# Designing a minibinder against UPF0250 protein A3E87_08110

## The target and its site

The target is UPF0250 protein A3E87_08110, a bacterial protein from a family whose function is uncharacterised. The chain modelled here may be a single domain of it.

Target sequence: MPTEQPSALQFPCEFPIKVIGNNSETFEIEVLTIIKQYVRNLRENAIRTKPSKNSKYLAITITINAQSQQQLDTIYQALNQCPLVQIAL

The binder is a helical minibinder of 89 residues.

Starting design: SSSAAIRAAIRRAYLSSESRQRIVEKIVELFENEGMTSEDVVEFLRLAFNNEEAVKEFEDIEDVREDIKPFKEVFKNNPFFFLFLFPPQ

The predicted pose of the binder on its target:
Amino acid sequence: MPTEQPSALQFPCEFPIKVIGNNSETFEIEVLTIIKQYVRNLRENAIRTKPSKNSKYLAITITINAQSQQQLDTIYQALNQCPLVQIAL
Amino acid sequence: SSSAAIRAAIRRAYLSSESRQRIVEKIVELFENEGMTSEDVVEFLRLAFNNEEAVKEFEDIEDVREDIKPFKEVFKNNPFFFLFLFPPQ
Repeated sequence: MPTEQPSALQFPCEFPIKVIGNNSETFEIEVLTIIKQYVRNLRENAIRTKPSKNSKYLAITITINAQSQQQLDTIYQALNQCPLVQIAL
Repeated sequence: SSSAAIRAAIRRAYLSSESRQRIVEKIVELFENEGMTSEDVVEFLRLAFNNEEAVKEFEDIEDVREDIKPFKEVFKNNPFFFLFLFPPQ
């Protein structure tokens, strides 16, 4: 089950979605593919990656302009169903 | 400056109880099923809590294993998971 969002979010808002998985190009591509299904206008600087010190894991942070709680819930449901995603925060 | 960074990292690391529980449950799953080492656990937690600056500040604390220093505050209220993730040698 995805984590419920606070009901106090005011939309539209800037929302940082963080995803962690094993570090691979396939993981990066799949996460971006999922995000782009639900986000129309992703800025060039919206995406940040940070590998772990040993490069085994990768955190991808995608900052979106979230339009509604339903959009966020839908994105997190899709991320949580992706086998390459270890956790979506 | 370093006091501010520690407070920010603690606040970030002390996410909602639901988010913290999901991170711990994922770590336990990876530890049991994927052959995750103690170093892997530390690295995963550093990414999940986005507390790199706090991790560096805690590394100066004397005579504590490097791989568990940054996370003892995160797990202090759940010692069973701490022992499970960082078993005695």

The starting design sits across a surface that is part greasy and part charged. The target's I20, Y57, A59, I87 and L89 offer hydrophobic surface, while its K18, K50, K53 and K56 bring positive charge. A loop running from S52 to K56 adds polar groups.

Two binder helices do most of the work at the outset. On helix 2, R22 and K26 hydrogen-bond to the backbone of the target's A88 and Q86, and I23 packs against I87 and L89. On helix 3, D40 forms a salt bridge with K56, E43 meets S52 and K53, F44 lies among I20, Y57, Q86 and I87, and L47 covers a patch from I20 to A59 while its backbone hydrogen-bonds to K18.

Structures and outcomes alike are computed: each result below is a forecast of how binding changes, not a measurement. Each variant is built on the current lead, which at first is the starting design.

## 1. D40E/R46V/L47H

By the model's reckoning, the D40E/R46V/L47H variant is a weaker binder than the current lead, which stays in place. In the lead, D40 pairs with the target's K56 and L47 packs on I20 and Y57, while R46 sits near the like-charged K53. The variant's own placement is uncertain, so its new contacts cannot be read. Polar histidine probably suits L47's greasy surroundings poorly, though the edits are not separated.

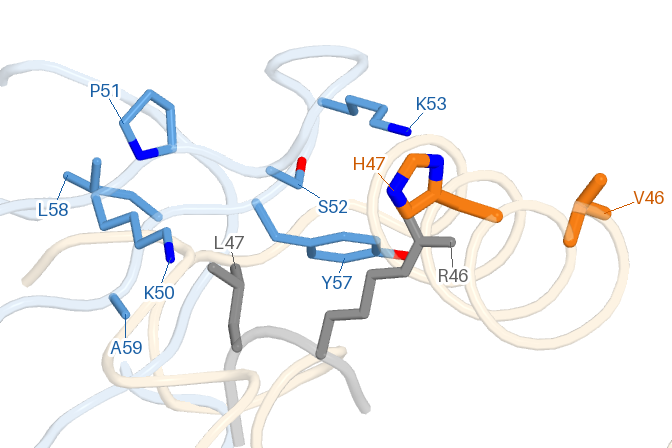
Close-up of L47H and R46V, laid onto the earlier design's pose, with the old side chains gray, the new ones orange and target residues, including K50, K53 and Y57, blue. Throughout, dashed lines are the polar contacts of just the one model drawn; the description keeps to bonds found in a majority of the models.

## 2. E18R/R22Y/E43K

E18R/R22Y/E43K in the binder is likely a poorer binder than the current lead, by prediction, and is not carried forward. E18 lies only near the target's P2 and T3, but R22 bonds to the backbone of A88 and E43 to that of K53. No reliable pose shows what replaces them. One plausible cause is the lysine at 43, which brings positive charge towards K53.

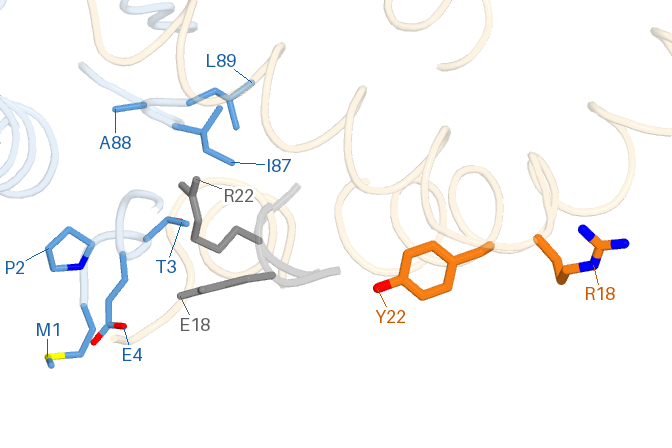
Close-up of E18R and R22Y, laid onto the earlier design's pose, with target residues P2, T3, I87 and A88 among those drawn.

## 3. E18D/K26R/F49L

For E18D/K26R/F49L against this target, the model foresees a probable impairment, and the lead is unchanged. K26 packs on the target's Q86 and I87 and bonds to the Q86 backbone; E18 makes only slight contact, and F49 has no steady partner. Two of the edits preserve charge and the third stays hydrophobic. With the variant's pose unresolved, the contacts do not explain the result.

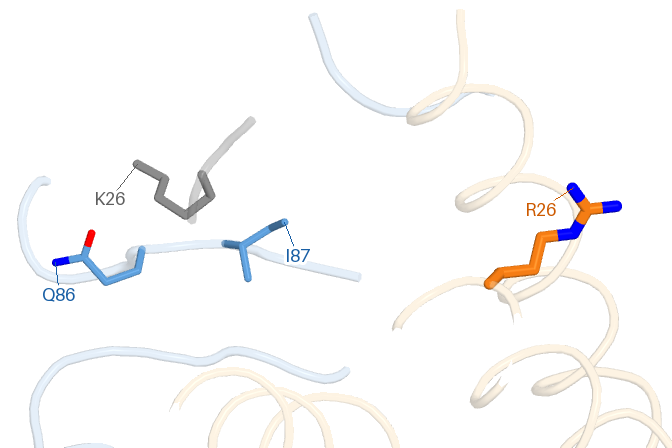
Close-up of K26R, laid onto the earlier design's pose, with target residues Q86 and I87.

## 4. E18A/D40N/E43D

The predicted binding outlook for E18A/D40N/E43D is likely negative, so the lead is kept. D40 and E43 both face the target's S52–K56 loop, where D40 also hydrogen-bonds to N54. The model cannot place the new side chains with confidence. Asparagine is uncharged, so D40N presumably gives up the salt bridge with K56, but E18A and E43D may contribute too.

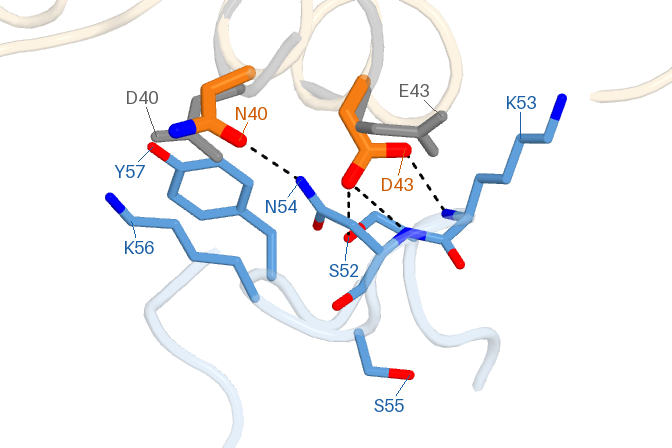
Close-up of E43D and D40N, with target residues S52, K53, N54, K56 and Y57 among those drawn.

## 5. R12E/E43N

By the model's reckoning, the R12E/E43N variant is a weaker binder than the current lead, and neither edit is kept. R12, on helix 1, has no steady contact with the target, whereas E43 packs on S52 and K53. The variant's contacts remain unresolved. Loss of negative charge beside K53 may count against asparagine, although the charge reversal at 12 cannot be ruled out.

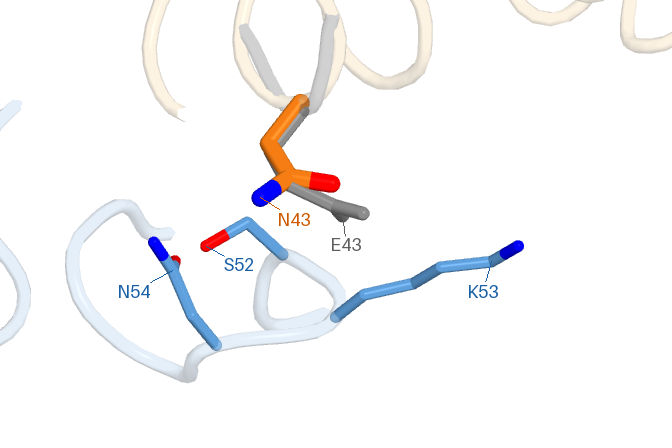
Close-up of E43N, with target residues S52, K53 and N54.

## 6. E43D/L47V/N50G

E43D/L47V/N50G in the binder is likely a poorer binder than the current lead, according to the prediction; the lead holds. The edits trim three side chains along one side of the interface: E43 at S52 and K53, L47 over the patch around I20 and Y57, and N50, in a loop, close to K18. Without a dependable pose, nothing singles out which of them matters.

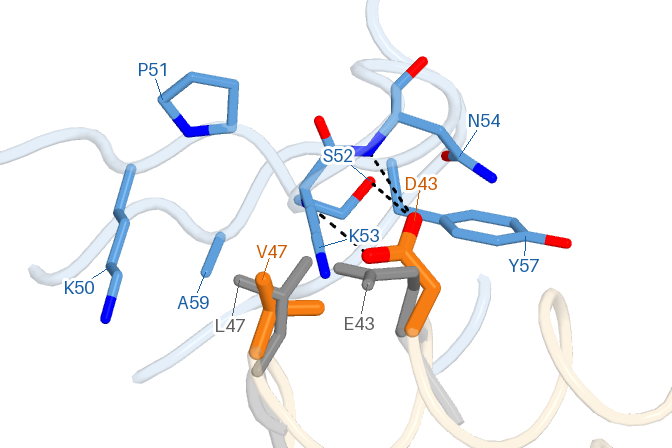
Close-up of L47V and E43D, with target residues K50, S52, K53, Y57 and A59 among those drawn.

## 7. E18S/L47H/E52M

For E18S/L47H/E52M, a probable impairment is predicted, and the lead does not change. E52 has no steady target contact and E18 only a marginal one, so L47 is the one edited residue with a substantial footprint, reaching I20, Y57 and A59. The new arrangement is not confidently modelled. Histidine's polarity is again a reasonable suspect, not an isolated cause.

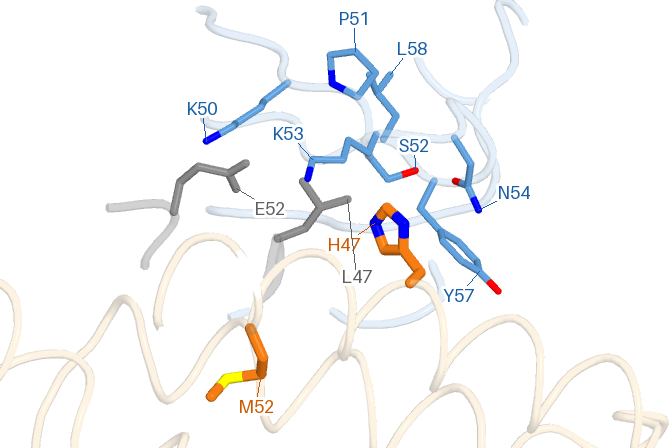
Close-up of L47H and E52M, laid onto the earlier design's pose, with target residues K50, S52, Y57 and L58 among those drawn.

## 8. R22M/F44H/N50Y

The binding outlook for R22M/F44H/N50Y is likely negative in the model's view, and the lead remains. R22 bonds to the A88 backbone, F44 nestles among the target's I20, Y57, Q86 and I87, and N50 sits near K18. The replacements have no trustworthy placement. Swapping phenylalanine for the more polar histidine probably weakens the hydrophobic contact, while methionine cannot supply arginine's hydrogen bond.

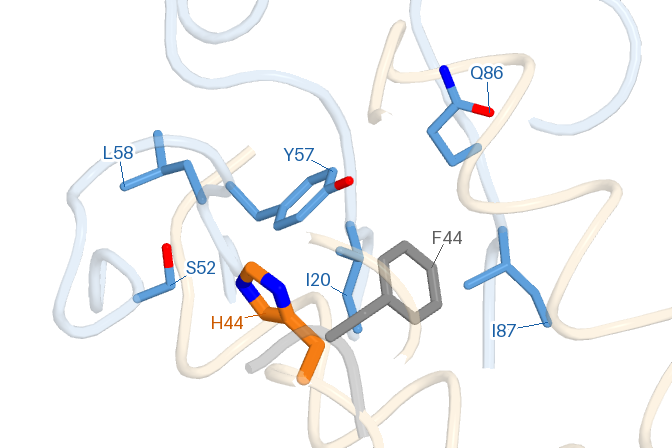
Close-up of F44H, laid onto the earlier design's pose, with target residues I20, Y57, Q86 and I87 among those drawn.

## 9. D40E/N50Q

By the model's reckoning, the D40E/N50Q variant is a weaker binder than the current lead, which is retained. Both edits lengthen a side chain and keep its character: D40 meets the target's N54, K56 and Y57, and N50 lies near K18. Since glutamate is still negative, charge alone does not account for the forecast. The extra length may fit poorly, but the uncertain pose cannot confirm it.

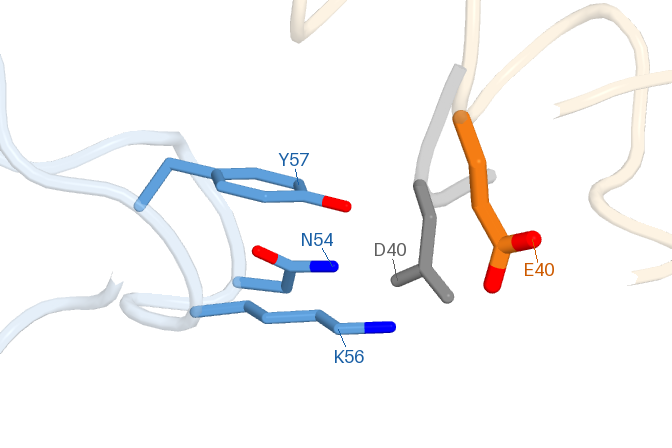
Close-up of D40E, with target residues N54, K56 and Y57.

## 10. L47F/E52A

L47F/E52A in the binder is likely a poorer binder than the current lead, the model suggests, and is set aside. L47 touches the target from I20 and K50 to A59; E52 touches nothing steadily. How F47 would sit is unclear. Phenylalanine stays hydrophobic but is bulkier, so size is a possible objection at this position.

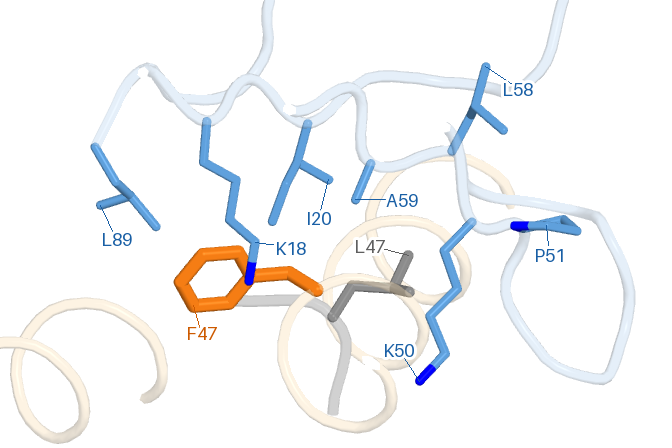
Close-up of L47F, laid onto the earlier design's pose, with target residues K18, I20, K50 and A59 among those drawn.

## 11. F44T

For F44T, a probable impairment is predicted, and F44 stays in the lead. This edit stands alone, so the forecast belongs to it. F44 packs on the target's I20, Y57, Q86 and I87; the model offers no firm contacts for T44. Threonine is smaller, more polar and not aromatic, so it likely leaves this greasy surface less well covered.

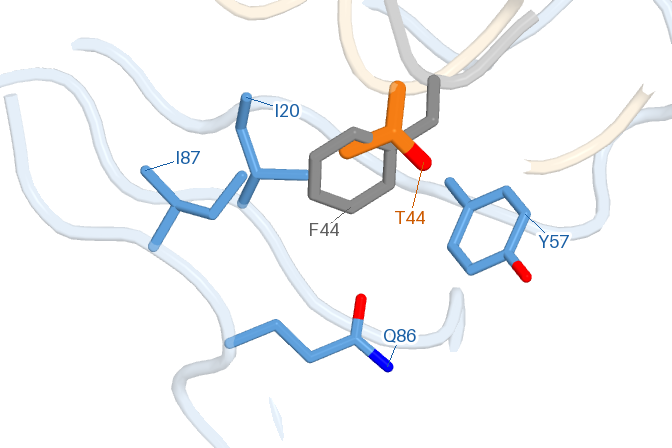
Close-up of F44T, with target residues I20, Y57, Q86 and I87.

## 12. R7L/I10R/L47V

The predicted binding outlook for R7L/I10R/L47V is likely positive, and all three edits enter the new lead. The pose shifts and brings helix 1 into play: L7, where R7 had no contact, packs on the target's E14 and P16, and R10 packs on L9 and C13 and bonds to the E14 backbone. S2 also hydrogen-bonds to E14, and R11 packs on F15. V47 covers less than L47 did, but its backbone keeps the bond to K18.

The backbone-directed bonds of R22 and K26 disappear. The added helix 1 contacts probably outweigh these losses, though no single edit can claim the gain.

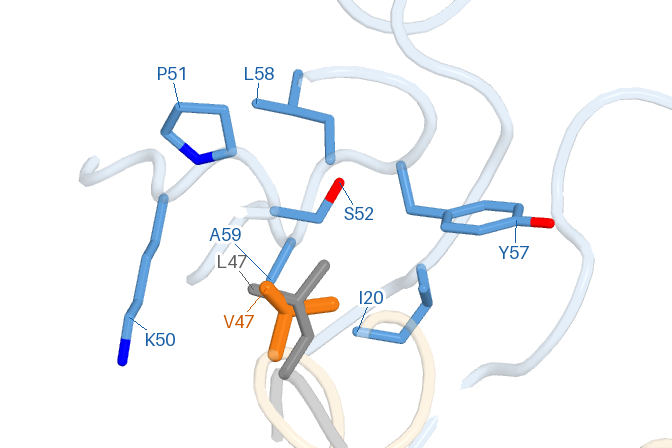
Close-up of L47V, with target residues I20, K50, S52, Y57 and A59 among those drawn.

## 13. K26R/F44H

By the model's reckoning, the K26R/F44H variant is a far weaker binder than the current lead, which is kept. In this lead K26 packs on the target's I87, beside F44's contacts with I20, Y57, Q86 and I87. The variant's pose is too uncertain to show the new contacts. Histidine's polarity among hydrophobic neighbours is a likely part of the problem, with K26R's share unknown.

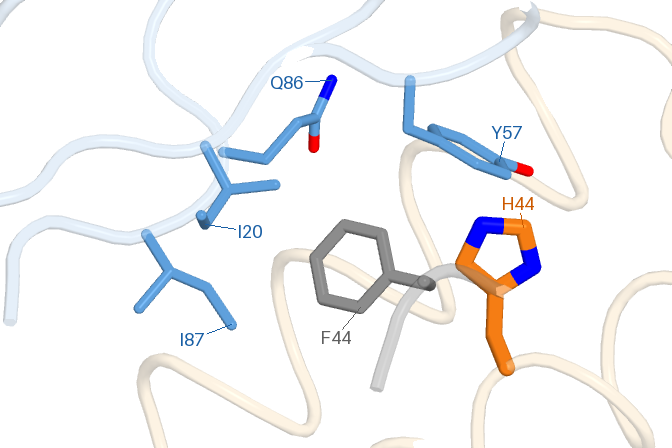
Close-up of F44H, laid onto the earlier design's pose, with target residues I20, Y57, Q86 and I87.

## 14. N33R

N33R in the binder is likely a better binder than the current lead, by prediction, and is carried forward. Position 33 lies in a loop and touches no target residue steadily before or after the edit. The one recorded gain is elsewhere, a hydrogen bond from K26 to the target's N80. The contacts therefore give no direct explanation for the benefit.

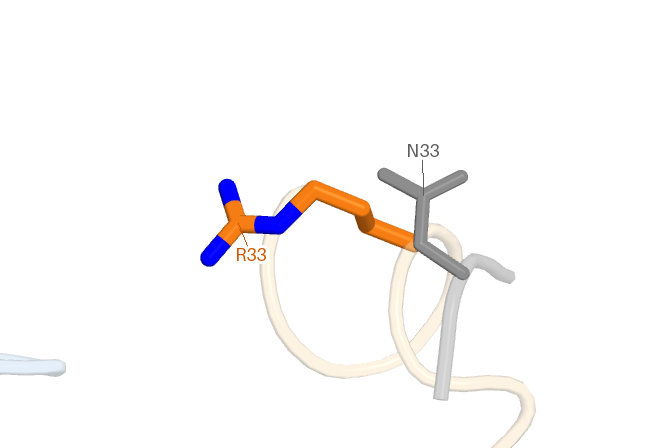
Close-up of N33R, where no target residue is close enough to be drawn.

## 15. R10W/E18V/F49M

For R10W/E18V/F49M, the model predicts a probable and large impairment, so R10, E18 and F49 all stay. R10 packs on the target's L9 and C13 and bonds to the E14 backbone; F49 now packs on L89, and E18 has no steady contact. The replacements cannot be placed reliably. Tryptophan lacks arginine's charge near E14, which may contribute to the loss.

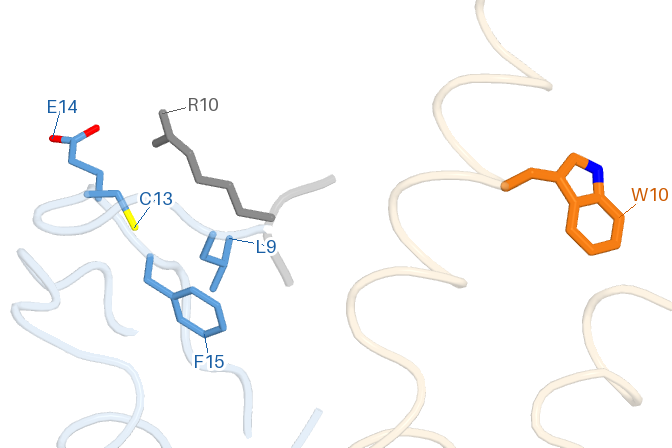
Close-up of R10W, laid onto the earlier design's pose, with target residues L9, C13, E14 and F15.

## 16. S19R/E43D

The predicted binding outlook for S19R/E43D is likely positive, and both edits join the lead. S19 has no steady contact, whereas R19 forms a salt bridge with the target's D73. D43 keeps E43's bonds to the backbone of K53 and N54 and adds one to S52, though it no longer packs on K53. E39 also gains a hydrogen bond to N54, while V47 exchanges A59 for K50. The new pairing of opposite charges probably helps, but the edits are not tested apart.

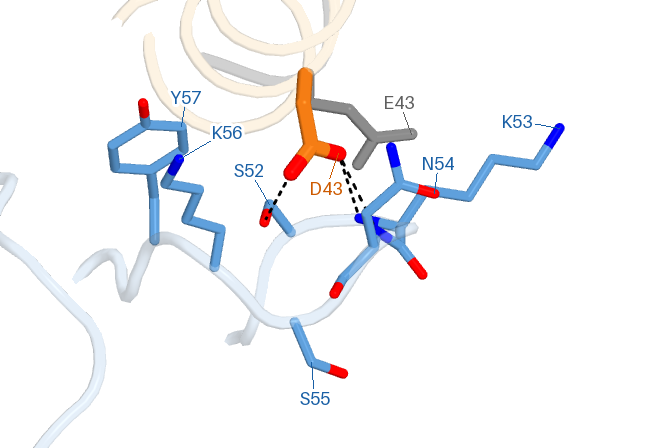
Close-up of E43D, with target residues S52, K53, N54 and Y57 among those drawn.

## 17. L30I/D40E/R46K

By the model's reckoning, the L30I/D40E/R46K variant is a weaker binder than the current lead, and none of it is retained. I30 keeps the contact with the target's Q86 and adds I87, and K46 comes only loosely near K50. E40, however, loses D40's salt bridge with K56 and merely approaches N54. Hydrogen bonds from E39 to N54 and from D43 to S52 vanish as well. The lost charge pairing is the likeliest reason, with the caveat of three joint edits.

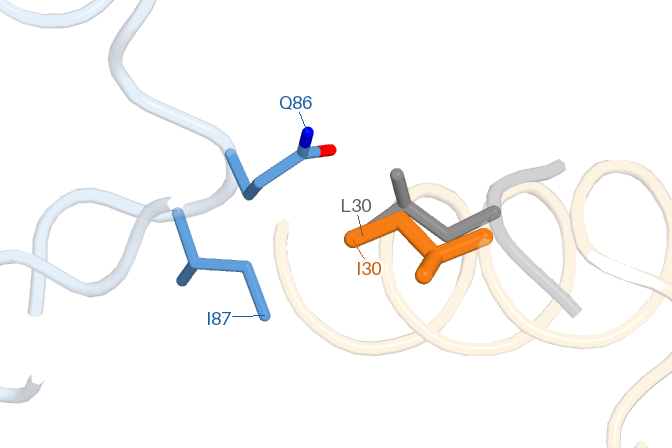
Close-up of L30I, with target residues Q86 and I87.

## 18. I27F/E39D/P70R

I27F/E39D/P70R in the binder is likely a better binder than the current lead, the model indicates, and all three edits are adopted. F27 packs on the target's I87, as I27 did; D39 only grazes N54, losing E39's hydrogen bond; R70 touches nothing steadily. Elsewhere, R33 gains a hydrogen bond to Q86, R11 moves from F15 and L89 to P16, and R19 trades its salt bridge with D73 for packing on Y76. A larger hydrophobic side chain beside I87 may help, but these mixed changes do not settle the cause.

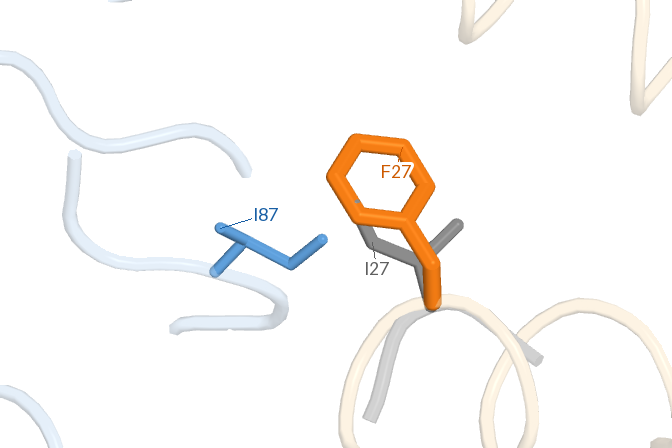
Close-up of I27F, with target residue I87.

## The final design

The last lead is the overall best, predicted to bind far better than the starting design. It carries R7L, I10R, S19R, I27F, N33R, E39D, E43D, L47V and P70R, and its modelled interface is confident.

Final design: SSSAAILAARRRAYLSSERRQRIVEKFVELFEREGMTSDDVVDFLRVAFNNEEAVKEFEDIEDVREDIKRFKEVFKNNPFFFLFLFPPQ

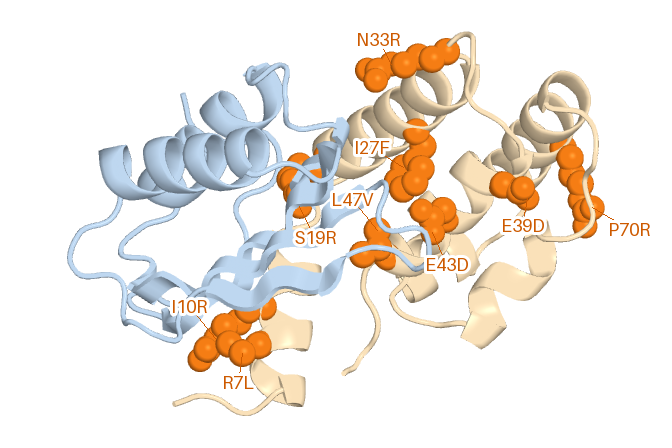
The whole final complex, with the target pale blue, the binder pale orange and the side chains that differ from the start shown as orange spheres.

## What this target wants from a binder

The predictions favor a binder that covers the target's hydrophobic strand surface and also reaches its E14 region. At the centre, position 44 calls for a large aromatic side chain: F44 spans I20, Y57, Q86 and I87, and the lone change to threonine is predicted to hurt, as are both combinations containing histidine. Nearby, I23 and F27 supply hydrophobic contact to L89 and I87.

Facing the lysine-bearing loop, the binder should stay acidic. D40 pairs with K56, and every combination that replaces it, even with glutamate, fares worse. At 43, lysine and asparagine appear only in weaker variants. Aspartate appears in both weaker and stronger ones, so its value seems to depend on its company. Valine at 47 is similarly dependent on context, while histidine and phenylalanine there find no support.

On helix 1, L7 packs on E14 and P16, R10 bonds to the E14 backbone, and Y14 spans L9, F15, L72 and Y76 while hydrogen-bonding to D73. These contacts accompany the predicted gain from R7L/I10R/L47V, but the separate contributions remain unknown.

Some lessons stay open. N33R helps on its own in the model, yet its contact with Q86 appears only later. Every combination that changes E18, K26 or N50 is predicted to be weaker, so leaving them alone is the cautious choice, even where the contacts give little reason. What to avoid is clearer: polar replacements for F44, loss of acidic charge opposite K56, and added positive charge beside K53.